# Reading the interface between a minibinder and a glycosyl transferase

We start with a 63-residue helical minibinder resting against a glycosyl transferase from Enterobacterales. All structures here are models, and every effect on binding is an estimate that no experiment has tested.

The target: MKKISIIIPVYNVEKYIEECITSLLSQSYHNYEIIIVNDDTQDASIDKIRYLIDCNSNIKLVEKENGGLSSARNFGLKYATGEFITFVDSDDFIDKDFLKLMISAIGDADICSCGYKEVNEEGQFIRQRNNVFFATDDLFGKAIECINIIPNAWGKVYRKELFNDIKYPEGMLFEDYAVLYQLSYGKKIVFQDNALYNYRIRSGSIMRDFNNNIIDHKFIILNEIYNFLNKNKIYHKYKNNYSNAYIYHGVFVTSCIIINQTYDLSLLLKMLSKVNTEVFTLNNIMFSKSIPKSIKLYLLILKYLPSIAISLKRIQNKIKS

The starting binder: MTEKEFEKEMLEVYEEWEEKVKDDPEKMKELKMDYRHLTEAGYETGAYDLQLFLFKTILKLAF

Modelled complex:
């Protein structure tokens, strides 16, 4: 019987945590432990579930100083005794058959990944998201590219030994993307088409707090991928996947953050001056098969006419009024 | 604009264009790619107005 360690980071989730833990305790698969990582929450999150912790011997509560999501996941991994790992965010919940179907599907593979449902704050279904992966696709290349593959730490069951040498980067945004390529290198991944994970959409914006360090995070990750590919002498094989990732995650996403959060042309131009001009090229934009046409056209405007690109937001506002 | 308003407007544009291009598999594929990735970019960046503008305007130019 394969044992699963469920790792639950907890910080400021008093409204949602009871639903999360109840969904774990209701699983149709029974050989699991729950590791609740208290990231020094100041609200009633732990108090709300104390009765569940006291009544269930398979729940471990561990305490740490506040350090964020990556820190909590890394800490929880230290206490895991299962052959397999799954992460569940404390404001989310899982379907009754999540563990059963995931452990059945994983077989001899290293990772099983499922689709997910987006739910509102009340837990009501909004839409479903699935991995887009074809049998002919190179999985490692798709993990680098990370345009049509779900990068999240949750919605997956992992063989525990994957984390012997891989840690989530602490103090950085986009931590899921930062490790996805490492988790996939030389590994077998299977996909479960059922959307067994329920991701709660809260309060609108994912990116509320701007600081200049955020601008660099995607490029730091992309540089680490580049170094990994060169160290392993496989850059030539994955050059197109890397170029697509650089252009989409590095340039497109970062430019949108700058425009939306600051509306500062000087900062946008500073970012553009740092891009790798051998990767951010007309040819790589135009002939990408992974980047949709609307984004391609935006990227061309950004590359040649950045003052026009930043003005696109103001033009939309004038049309609405 | 709010996330709820963004979701509503993106879906309305998608449905309007879906009706116009449903018989063209290549345009349907492109419409789905644009819709998926612009909504995801909106959630990731908070740049809802920009993504909606790209979806509304660029589809007209592309199609």

The binder's second helix runs from the target's K293 and S294, past I147 and N148, to C256 and I257. Its third helix lays nonpolar side chains against the target's Y298, L312 and I315. This is our first working design, which a mutant replaces only by doing better.

## D to E at position 49, L to K at 61

True or false: these changes leave binding much as it is. False; predicted binding deteriorates.

The longer E49 settles against the target's Q316, which D49 only grazes, while K61 gives up leucine's faint contact with target L297. We cannot tell which change is responsible.

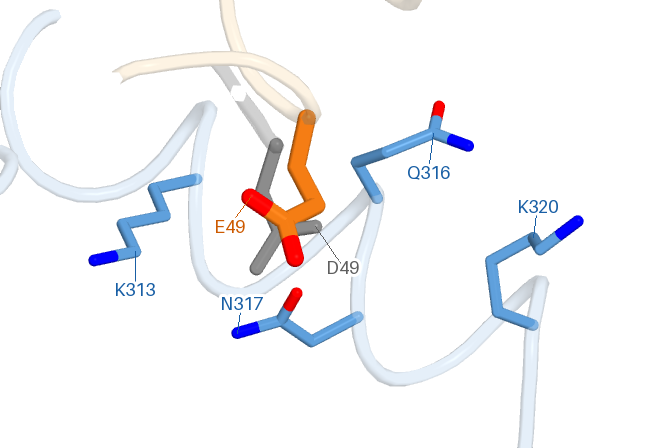
D to E at position 49, with the old side chain gray, the new one orange, and target K313, Q316, N317 and K320 blue. Each close-up shows one of several predicted models, with close polar atoms joined by dashes; a bond that most other predictions lack is treated as absent in the text.

## Q to D at position 51, F to S at 53

Is binding preserved in this mutant? No, it is predicted to fall sharply.

The binder's F53 lies against target L312, I315 and Q316, and its Q51 brushes F252 and C256. The mutant cannot be placed reliably. Losing the ring or putting charge beside a nonpolar patch could each explain that.

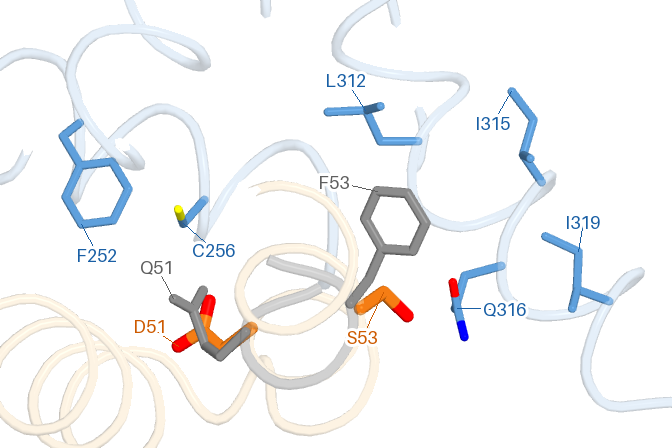
Q to D at position 51 and F to S at 53, with target F252, C256, L312 and I315.

## T to L at position 45

If we built this mutant, would it beat the working design? Probably not; it is expected to fall far short.

Threonine nestles against the target's C256 and I257. With leucine, no dependable binding arrangement emerges, so perhaps the space is too tight.

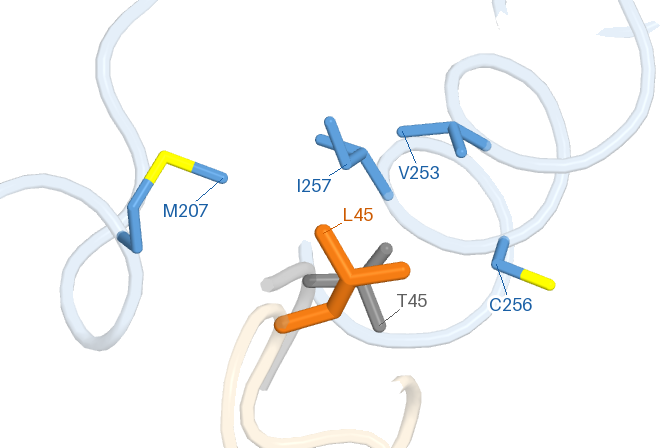
T to L at position 45, with target V253, C256 and I257.

## T to Y at position 45

True or false: tyrosine here makes little difference. False; modelled binding is far weaker than the working design's.

Again the binder finds no convincing seat. Tyrosine has a hydroxyl, as threonine does, but shares leucine's greater bulk, suggesting that size or shape matters beside target C256 and I257.

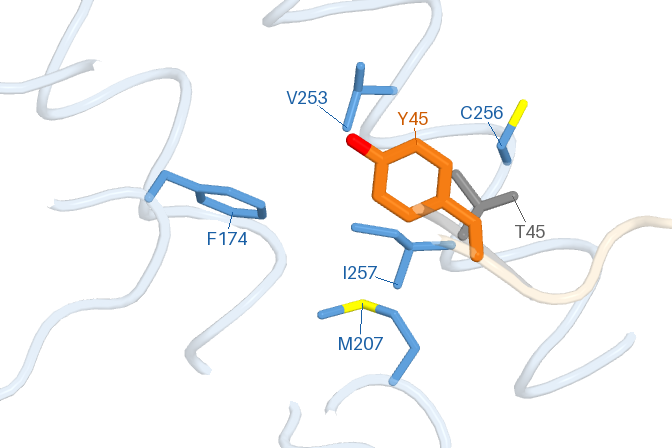
T to Y at position 45, with target F174, V253, C256 and I257.

## M to E at position 33, A to D at 47

Does binding survive these changes? No, the predicted loss is large.

The binder's M33 rests on target P292, and its loop residue A47 on target N260. The mutant's placement is uncertain. Both changes put carboxylates where shedding water may be costly, and either could be responsible.

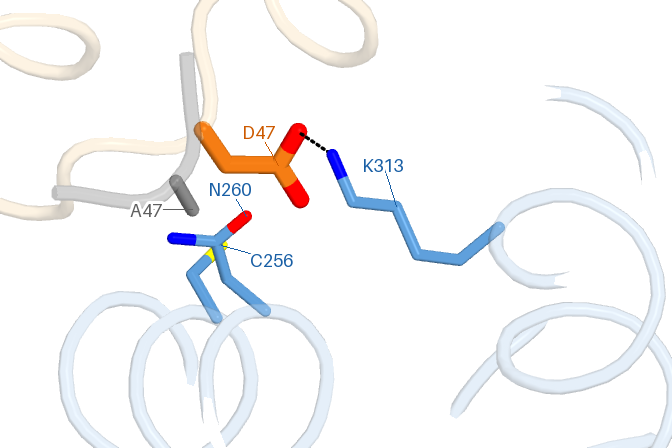
A to D at position 47, with target C256, N260 and K313.

## Y to R at position 43

Would this mutant outdo the working design? Most likely, yes, and by a wide predicted margin.

Tyrosine hydrogen-bonds to the target's R127. Arginine instead forms a salt bridge with target E118, apparently outweighing repulsion from the nearby R127 and R129. We carry R43 forward.

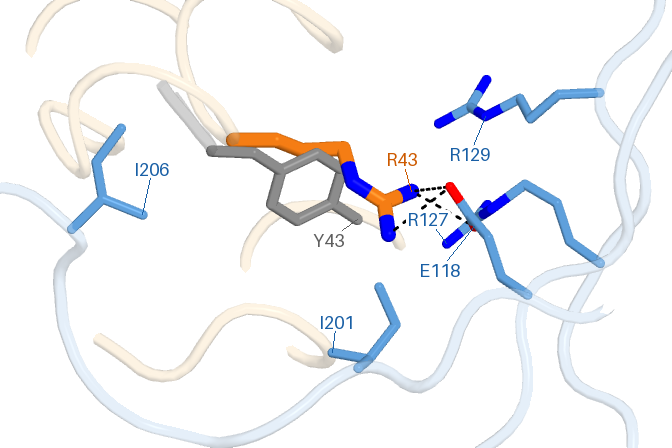
Y to R at position 43, with target E118, R127 and R129.

## H to I at position 37

True or false: this mutant binds much like our new working design. False; computed binding deteriorates greatly.

Histidine hydrogen-bonds to the target's N148 and I147 backbone. Isoleucine still touches target I147 and P292, but its side chain cannot make those bonds. The binder's D34 also loses its hydrogen bonds to target S294, so the cost may arise partly there.

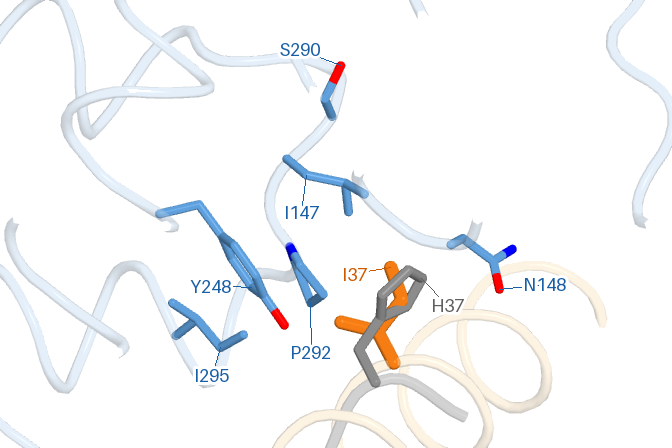
H to I at position 37, with target I147, N148, Y248 and P292.

## E to D at position 7, Q to M at 51

Is binding preserved with this pair? Preserved and improved, the prediction says.

The shorter D7 keeps the salt bridge to target R127. M51 fits against target F252 and C256, which glutamine hardly reaches, and a flexible nonpolar chain plausibly suits that patch. The binder's Y35 and R36 also gain hydrogen bonds to the target. Neither change earns sole credit, and both join the working design.

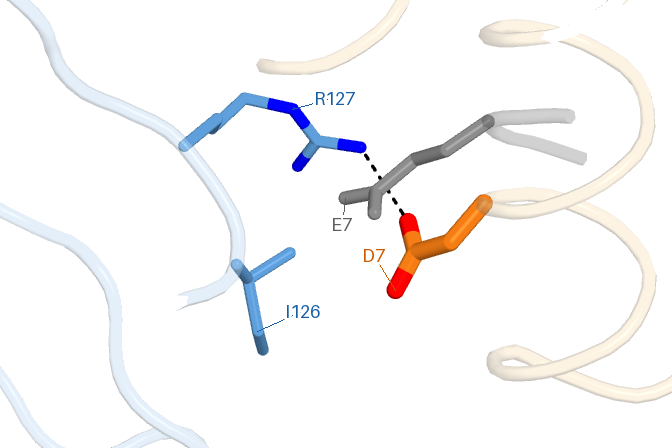
E to D at position 7, with target I126 and R127.

## D to W at position 7

Would tryptophan here beat the updated working design? Probably not; it is predicted to trail badly.

The ring lies against target R127 and R129, but the salt bridge disappears, as do those new bonds from the binder's Y35 and R36. This positive patch seems to prefer an acidic partner.

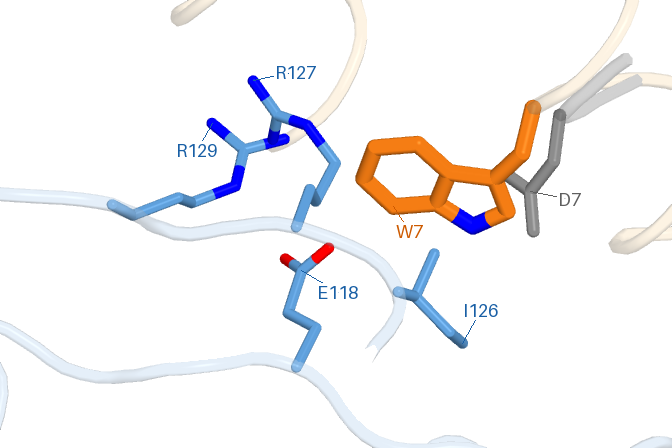
D to W at position 7, with target R127 and R129.

## H to I at position 37, T to A at 57

True or false: together these alter binding very little. True, as modelled, and the working design stands.

I37 touches target I147, Y248 and P292 without histidine's hydrogen bonds, and A57 loses a glancing contact with target L297. This time the binder's D34 keeps its bonds, and its M33 gains contacts around target P292. That may soften the loss, but with both the background and position 57 different, we cannot credit alanine.

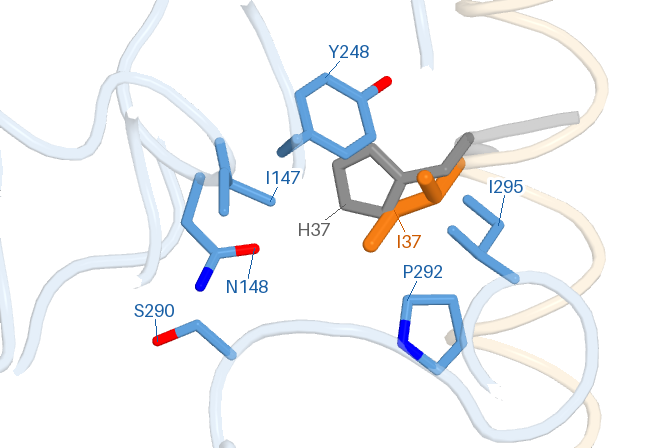
H to I at position 37, with target I147, N148, Y248 and P292.

## E to M at position 3

Does binding hold up in this mutant? No, it drops steeply in the prediction.

Methionine leans on target I201, which glutamate only skims. Elsewhere, the binder's H37, T39 and E40 lose contacts with target Y248, R127 and R129, respectively. The local contacts do not explain so large a drop.

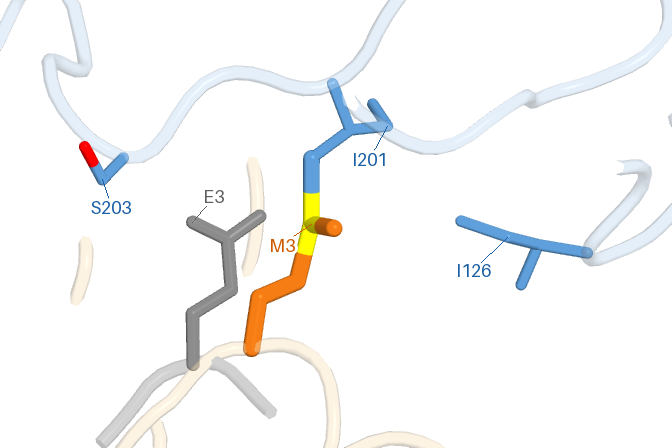
E to M at position 3, with target I126, I201 and S203.

## E to R at position 44, L to V at 50

Once built, would this mutant surpass the working design? Probably not; we expect much weaker binding.

E44 forms a salt bridge with target K218, which the positive arginine cannot replace. V50 retains leucine's contacts with target Y298 and L312. Charge reversal is the likelier cause, though it is not tested alone.

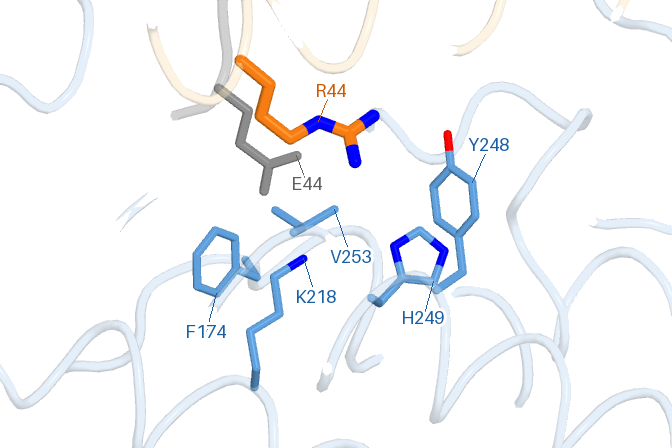
E to R at position 44, with target K218 and V253.

## L to S at position 38, I to S at 58

True or false: these serines hardly affect binding. False; predicted binding suffers heavily.

L38 covers target S294 and I295, while I58 covers target K293 and S294. Both serines keep only S294, with S38 hydrogen-bonding to it. That bond apparently cannot repay the lost nonpolar contact.

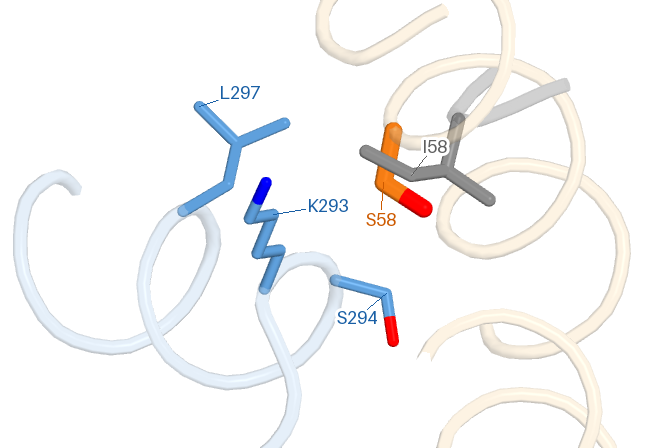
I to S at position 58, with target K293, S294 and L297.

## D to L at position 34

Is binding maintained with leucine here? No, it is predicted to be greatly reduced.

Aspartate hydrogen-bonds to both the backbone and side chain of target S294. Leucine's side chain can do neither, and the mutant has no trustworthy placement, suggesting that these bonds anchor the helix.

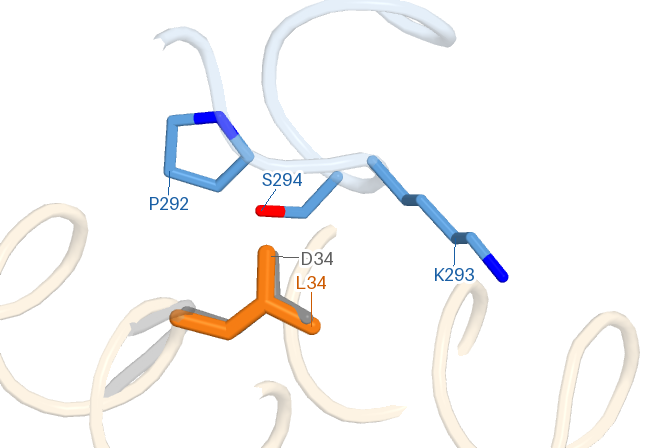
D to L at position 34, laid onto the working design's pose, with target P292, K293 and S294.

## T to Y at position 39

Would this mutant bind better than the working design? Probably not; it comes out far behind in the model.

Threonine hydrogen-bonds to target R129. Tyrosine bonds to target R127 instead, while the binder's Y35 loses its own bond to that arginine. The large ring may disturb its neighbours' arrangement.

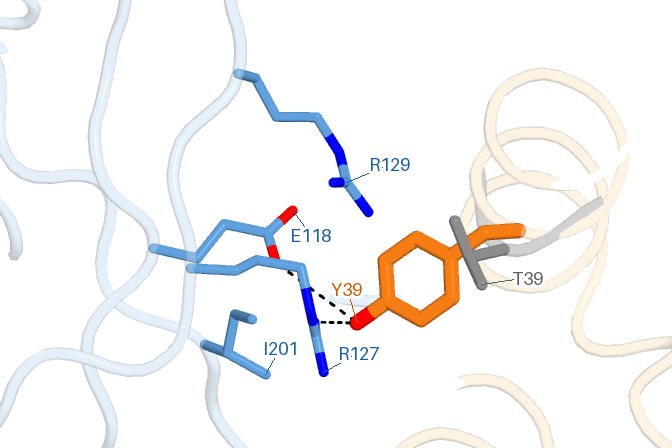
T to Y at position 39, with target E118, R127 and R129.

## L to I at position 50

True or false: this change leaves binding nearly the same. True; the two are predicted to be about even.

Isoleucine keeps the contacts with target Y298 and L312 and adds I259, while the binder's F53 loses touch with target Q316. Either nonpolar shape seems acceptable, and we keep leucine.

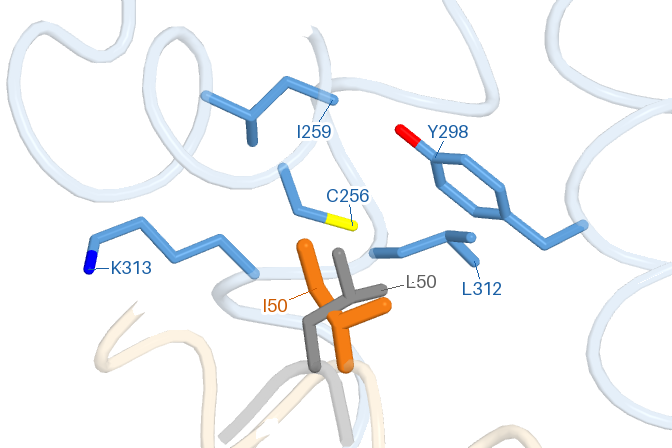
L to I at position 50, with target I259, Y298 and L312.

## What this target wants

The best design carries E to D at position 7, Y to R at 43 and Q to M at 51. It is predicted to bind far better than the start, with a confidently modelled interface.

Its sequence: MTEKEFDKEMLEVYEEWEEKVKDDPEKMKELKMDYRHLTEAGRETGAYDLMLFLFKTILKLAF

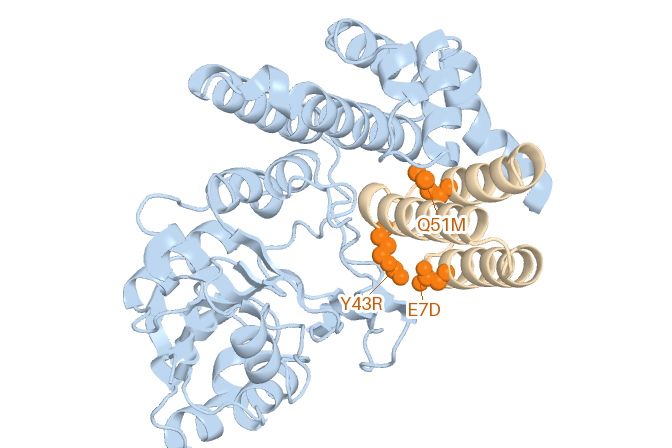
The final complex, with the target pale blue, the binder pale orange and the changed side chains as orange spheres.

The predictions favor matched charges: arginine at binder position 43 for target E118, an acid at 7 for target R127, and probably an acid at 44 for target K218. They favor aspartate at 34 to hydrogen-bond with target S294, and compact threonines at 39 and 45. Histidine is the safer choice at 37, though context matters, and glutamate is preferred to methionine at 3 for unclear reasons.

They also favor nonpolar side chains: leucine or isoleucine at 50 and, on the evidence of paired changes, the binder's L38, M51, F53 and I58. They argue against bulk at 39 or 45, against trading those nonpolar contacts for serines or acids, and against giving up a salt bridge merely to touch more surface.